Q: Which surface of the target does this binder cover? The target is the C-terminal domain of the sporulation initiation factor Spo0A, from Ruminococcus sp., and the binder is a 66-residue miniprotein. Here are the two starting sequences.
Target: MREKETKFMDEVIIYNEGELHYEITRILNSLCFSPKYDGFNYLREAVRIVFASDRLMTGISKTVYPLVAKRSGKTPAAVERGMRFAISRAWEISETESKLKIFGNRALDKNWVPTNGELIYSLVDRLCCEAMLDSERYL
Starting binder: QKRIKIVAIQLSDGSYVFIIKLPNGSILRITSESLEKYKPEDSKYSEEEKEGIKLAKEILKKLRKR

This is the structural model for those sequences.
């Protein structure tokens, strides 16, 4: 359900978490992440956690990894390693053009691989940008 | 013509995340919980951000009432 009275001032578009889940999955797929790796789900959950709270952004290892681990039945160390592995695999496979859409000029350095935090924060930023564009270009 | 654009995203627990595009092009993301606790004396926000937060807080009040 969506309110569309958005002309000059305030625009209120109401999404639900199901739409957030879908958007994160779409972006991860575009970067060639594979759901066969545990890190796929860890990353998706981490992005949801950070997106839903403005405080969690300062402590990936102190806050995000433990929360993902609790929800996944794993340890924070397994979460961290699973994410790193998933990123390294995706960066081996994904096209530079796909990386450019998310990371811009950083993707031009073919030796660069994002850290877990860099990927998570970049996806949160992308979701924010896409939400702003939905009513004008991507809807 | 206004230059501040605000989007609200409702989460499954009924809370909101507000995305505020400021006139300088920057984007501020803030939860409904933080909006409810916001005070104008808060030094962690720039003056431009405070204006966007004020508007988002007005929208949150409308969403909570009806």

A: It covers a largely greasy patch with acids around it. One side is a target strand running from Met9 to Asn16; the other is helical, with Leu20, Phe51, Ala52, Val124, Cys128, Cys129, Ala131 and Met132. Glu17, Asp54 and Glu136 supply negative charge around the patch. All of the structures and binding outcomes discussed here are computed from predicted models, and none has been measured.

The binder lays three strands on this patch. Its Val7, Ile9, Leu11, Val17, Ile19 and Ile27 supply greasy contacts, Lys5 pairs with target Glu136, and the Arg29 side chain hydrogen-bonds to the target backbone at Val50, Phe51 and Ser53.

Q: The first trial makes two swaps near the binder's start, K2Y and I4A. Both residues sit in the loop before strand 1. What happens?

A: Together they are predicted to diminish binding by a large margin, so the starting design remains the best design so far. Before the swaps, Lys2 only grazes target Phe8 and Ile4 only grazes Met9. Afterwards the model can't place the binder with any certainty, which leaves no new contacts to read. Such light contacts don't explain so large a loss, and the trial can't say which swap matters more.

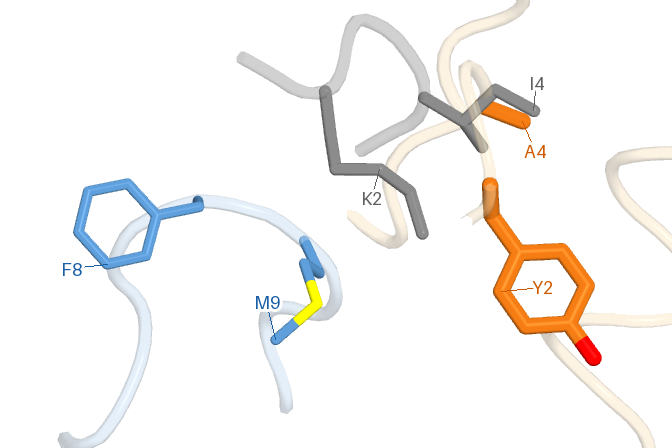
K2Y and I4A near target Phe8 and Met9, with the old side chains gray, the new ones orange and the target's residues blue. These views use one predicted model apiece and draw its polar contacts as dashes; a bond that most other predictions lack is treated as absent in the text.

Q: The next trial changes position 2 alone, with K2P. Does a rigid proline there matter?

A: Predicted binding stays about the same, and the swap is not carried forward. Pro2 has no steady contact with the target, and Lys2 had little to lose. Elsewhere, the backbone of binder Thr31 gains a hydrogen bond to target Asp54, while Val17 loses its packing on Phe51. The likely reason for the small effect is that position 2 lies at the margin of the interface.

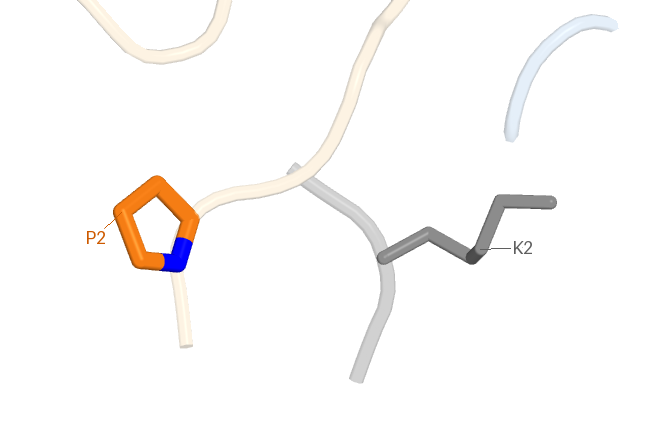
K2P at the edge of the interface, where no target residue is close enough to be drawn.

Q: Now a trial with two swaps in the strands: I6V in strand 1 and R29F in strand 3. How does the pair fare?

A: Badly: it is predicted to diminish binding by a large margin, and the best design so far is unchanged. Ile6 makes only light contact with Asp10, Glu11, Val12 and Met132 of the target. Arg29 does much more, hydrogen-bonding to the backbone of Val50, Phe51 and Ser53 and packing on Phe51, Val124 and Cys128. With both swaps, the binder's placement becomes uncertain. Phenylalanine can't replace arginine's side-chain hydrogen bonds, which probably contributes, though I6V came along with it.

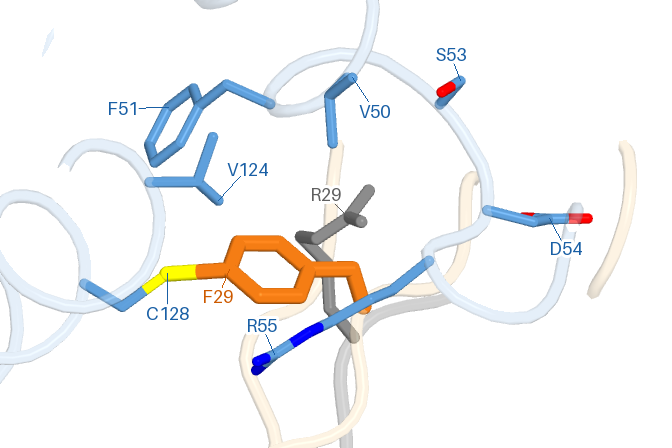
R29F beside target Val50, Phe51, Ser53, Asp54, Arg55, Val124 and Cys128.

Q: Back to position 4, this time alone and with a milder change: I4V. What does trimming that side chain do?

A: Very little; binding is predicted to hold about level, and Ile4 stays. Val4 rests on target Lys7, where Ile4 had brushed Met9. Other contacts shift too: binder Arg3 forms a salt bridge with Asp10, Leu28 packs on Arg55, and the Thr31 backbone hydrogen-bonds to Asp54, while Val17 loses Phe51. Valine is still greasy and only slightly smaller, which may be why so little changes.

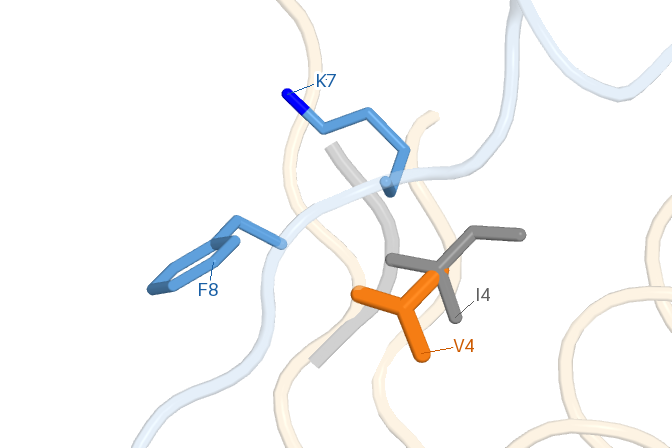
I4V near target Lys7 and Phe8.

Q: The next trial tests position 29 by itself, with R29E. What does reversing the charge do?

A: R29E is predicted to diminish binding by a large margin, so Arg29 is kept. The swap stands alone, so the loss belongs to it. Arginine's hydrogen bonds to the target backbone and its packing on Phe51, Val124 and Cys128 have no visible replacement, because the model no longer gives a reliable placement. Glutamate is shorter and negatively charged, so it probably can't do arginine's job here.

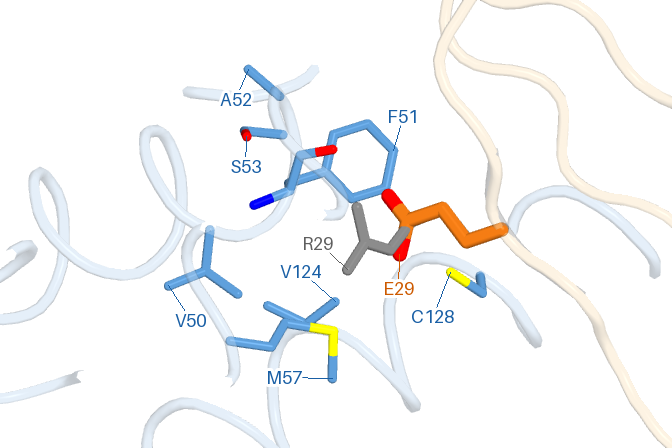
R29E beside target Val50, Phe51, Ala52, Ser53, Met57, Val124 and Cys128.

Q: Two neighbours in strand 1 change next: A8E and I9R. Can this strand take charged side chains?

A: Not this pair, which is predicted to diminish binding. The best design so far is still the starting one. Ala8 lies lightly against Glu11, Val12, Ile13 and Ile14, and Ile9 packs on Tyr15 and Phe51. Once both are charged, the binder's position on the target is in doubt. A likely factor is the placing of charge against a mostly greasy surface, but the two swaps can't be separated.

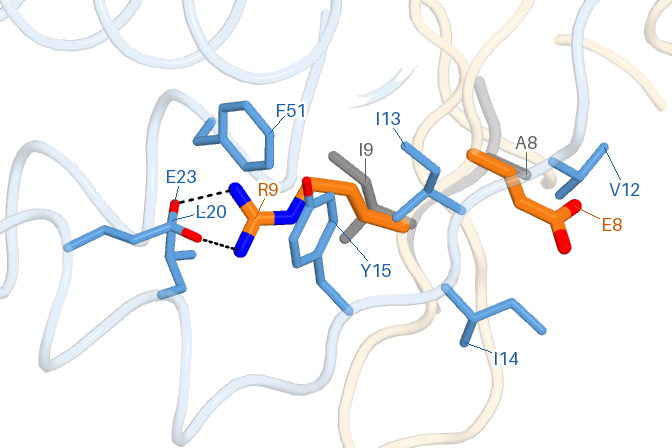
A8E and I9R near target Val12, Ile13, Ile14, Tyr15, Leu20, Glu23 and Phe51.

Q: What about I27K in strand 3 together with Y45A in a loop?

A: This pair is also predicted to diminish binding, and neither swap is kept. Ile27 packs on target Cys129, whereas Lys27 only skims Asp125 and Cys129. Tyr45 grazes Asp54, and Ala45 has no steady contact at all. Val17 also loses its packing on Phe51. Swapping a greasy side chain for a charged one at 27 probably weakens the packing, although Y45A may share the blame.

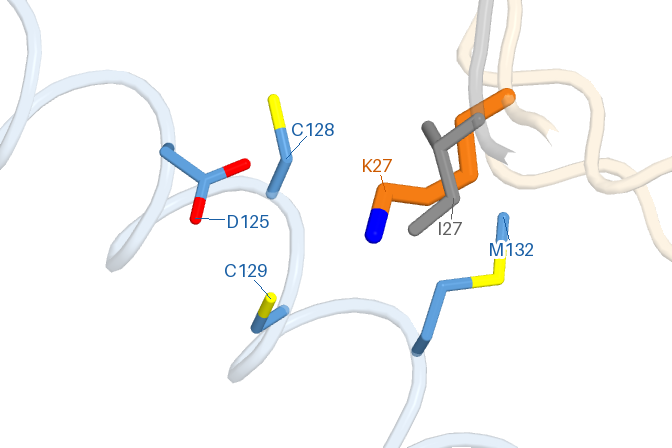
I27K near target Asp125, Cys128, Cys129 and Met132.

Q: The following trial pairs K5R in strand 1 with L55V in helix 2. Does arginine do the same work as lysine?

A: Predicted binding comes out about the same, so both original residues stay. Lys5 packs on Met132, hydrogen-bonds to Ser135 and forms a salt bridge with Glu136. Arg5 keeps a hydrogen bond to Ser135 but moves its salt bridge to Glu11. Val55 packs on Asp10, where Leu55 had no steady contact. Val7 also gains packing on Tyr15, and the Ala8 backbone pairs with that residue's backbone. Arg5 keeps the positive charge among acids, which may explain the level result.

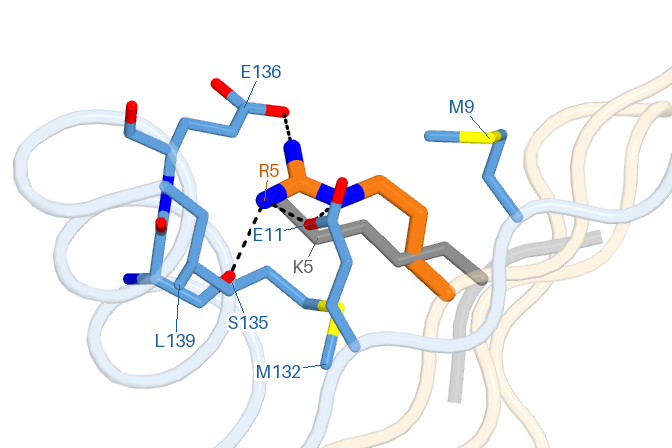
K5R near target Met9, Glu11, Met132, Ser135, Glu136 and Leu139.

Q: Next come Q10L in strand 1 and S34F at the start of helix 1. Both replace a polar side chain with a greasy one. What follows?

A: The pair is predicted to boost binding, and both swaps are carried forward in a new best design so far. Gln10 lightly touches Ile14, Tyr15, Asn16 and Glu17; with Leu10, the strand's backbone hydrogen-bonds to the backbone of Tyr15 and Glu17. Ser34 gives up a hydrogen bond to Asp54, and Phe34 packs against that residue instead. Val7 now packs on Tyr15, and the Ala8 backbone pairs with it. Closer strand pairing and a larger contact at 34 may both help, but this trial can't divide the credit.

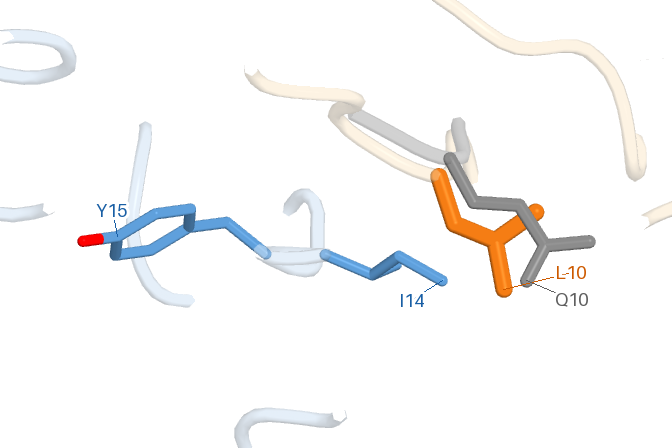
Q10L near target Ile14 and Tyr15.

Q: On that new background, K21R in strand 2 is tried alone. Is there anything to choose between the two positive side chains?

A: Not much: predicted binding is about the same, and Lys21 stays. In the best design so far, Lys21 packs on Met132 and forms a salt bridge with Glu136. Arg21 does both as well. The shared positive charge probably accounts for the match.

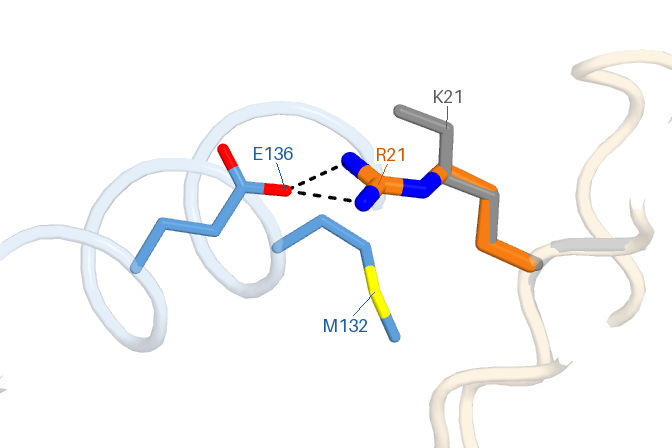
K21R near target Met132 and Glu136.

Q: Position 9 returns, now with an aromatic side chain and no companion swap: I9F. What does the larger ring do?

A: It is predicted to boost binding by a large margin, and I9F joins Q10L and S34F in the best design so far. Ile9 packs on Tyr15 and Phe51. Phe9 keeps both and adds Leu20 and Ala131, while Leu63 in binder helix 2 gains packing on Ile14. A larger greasy side chain probably fills this part of the surface better.

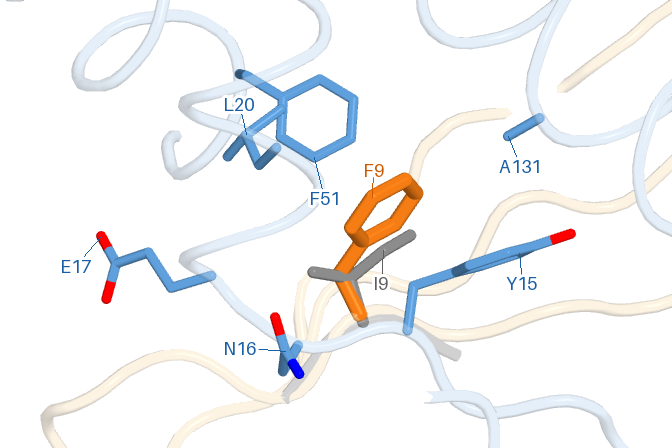
I9F near target Tyr15, Asn16, Glu17, Leu20, Phe51 and Ala131.

Q: The next trial replaces the newer Leu10 with an acid, L10D, and repeats K21R alongside it. Does the strand hold?

A: It does, with predicted binding about the same, though Leu10 and Lys21 are retained. Asp10 of the binder keeps the backbone hydrogen bonds to Tyr15 and Glu17, and Arg21 keeps its packing and salt bridge. Elsewhere, binder Lys62 forms a salt bridge with target Asp10, while Lys5 trades its salt bridge with Glu136 for packing on Met132. Val7 loses Met132 and Leu11 loses Glu17. The lasting backbone pairing may be why position 10 tolerates such different side chains.

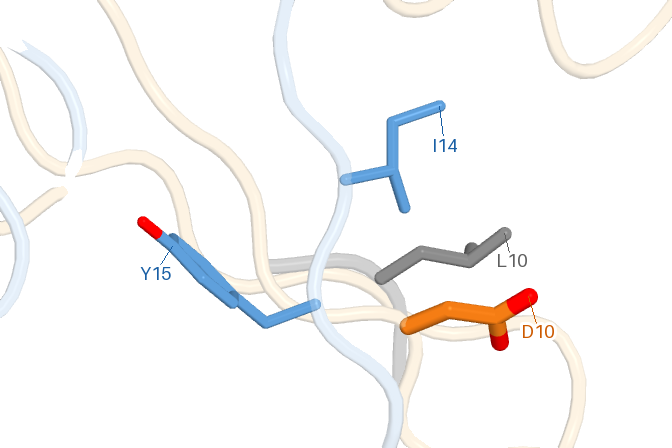
L10D near target Ile14 and Tyr15.

Q: Strand 1 is changed at two more places, A8Y and L11H. Is there room for them?

A: The pair is predicted to diminish binding by a large margin, so neither is kept. In the best design so far, the Ala8 backbone pairs with Ile13 and Tyr15, and Leu11 packs on Glu17 and Ala52. With both swaps the model loses a dependable placement. Tyr8 is much bulkier than alanine and His11 more polar than leucine; either could disturb the strand, and the trial doesn't show which does.

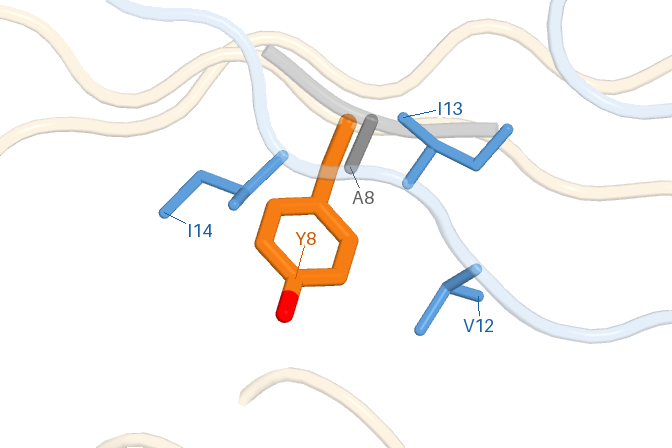
A8Y near target Val12, Ile13 and Ile14.

Q: Now two swaps between greasy residues: I27L in strand 3 and I59L in helix 2. Does the branching of the side chain matter?

A: Apparently little, since binding is predicted to stay about the same; both isoleucines remain. Ile27 packs on Cys129, while Leu27 reaches Cys128, Cys129 and Met132. At 59, either residue packs on Val12. Lys5 gives up its salt bridge with Glu136 and packs on Met132 and Ser135 instead. Both swaps preserve greasy character, which probably keeps the balance.

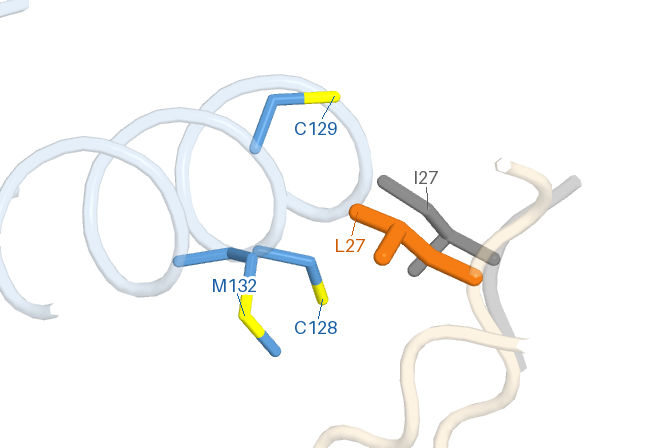
I27L near target Cys128, Cys129 and Met132.

Q: In the loop after strand 1, S12D places an acid beside target Glu17. Is that a problem?

A: Less than the charges suggest: predicted binding is about the same, and Ser12 stays. Ser12 hydrogen-bonds to Glu17 through both its backbone and its side chain. Asp12 keeps the backbone bond and packs on Glu17, but sets two negative charges close together. The surviving backbone bond may offset that repulsion.

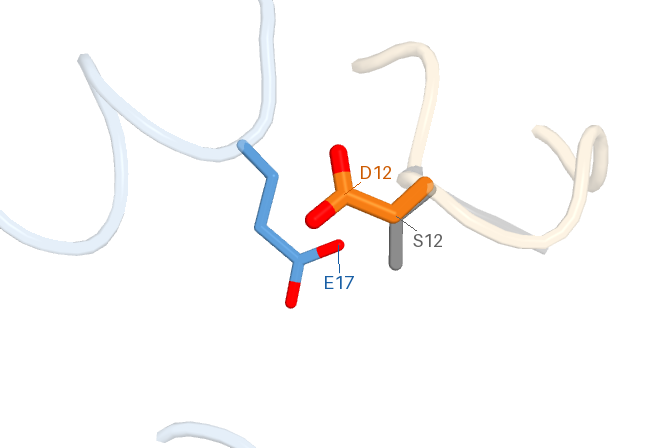
S12D near target Glu17.

Q: R29E is tried once more, this time with Phe9, Leu10 and Phe34 in place. Can the improved surroundings absorb it?

A: No. R29E is again predicted to diminish binding by a large margin, and Arg29 stays. The arginine had the same hydrogen bonds and packing as in the starting design, and the model again loses a trustworthy placement without it. Glutamate's opposite charge and shorter reach probably remain the trouble.

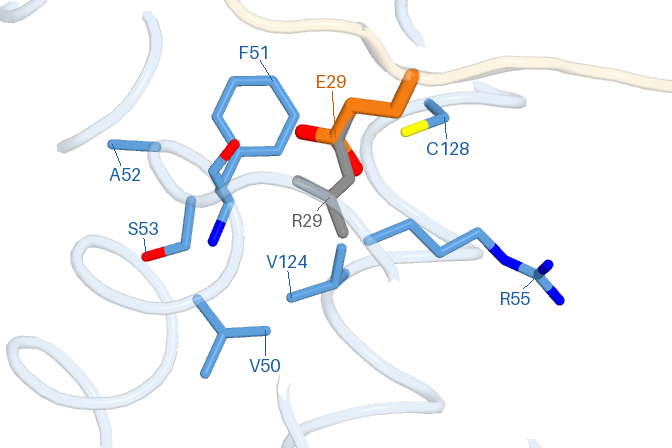
R29E on the later background, beside target Val50, Phe51, Ala52, Ser53, Arg55, Val124 and Cys128.

Q: Which design stands at the end?

A: The best overall is the starting design with I9F, Q10L and S34F, and it is predicted to bind far better than the start.
Final binder: QKRIKIVAFLLSDGSYVFIIKLPNGSILRITSEFLEKYKPEDSKYSEEEKEGIKLAKEILKKLRKR

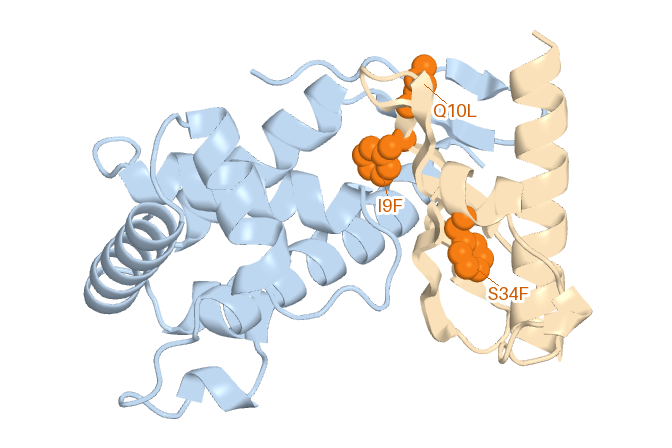
The whole final complex, with the target pale blue, the binder pale orange and the side chains that differ from the start shown as orange spheres.

Q: So what does this target want from a binder?

A: The predictions favor a greasy strand face with positive charge placed beside it. Position 9 is the clearest case for size: phenylalanine does best against Tyr15, Leu20, Phe51 and Ala131, and arginine did poorly there, though alongside A8E. Position 29 favors arginine, whose side chain holds the target backbone near Phe51; glutamate failed twice on its own, and phenylalanine failed alongside I6V.

Position 27 suits isoleucine or leucine, while lysine looks unfavorable, with some doubt because Y45A came with it. Leu11, Val17 and Ile19 add greasy contacts; of these only Leu11 was changed, in a losing pair. Positions 5 and 21 accept lysine or arginine near the target's acids. Position 10 tolerates leucine or aspartate while its backbone pairing lasts, and position 12 tolerates serine or aspartate. Phe34 came in with a winning pair, so its own share is unknown.

What to avoid, above all, is losing Arg29. Large or charged side chains at position 8 also look risky, though both were tried only with a partner.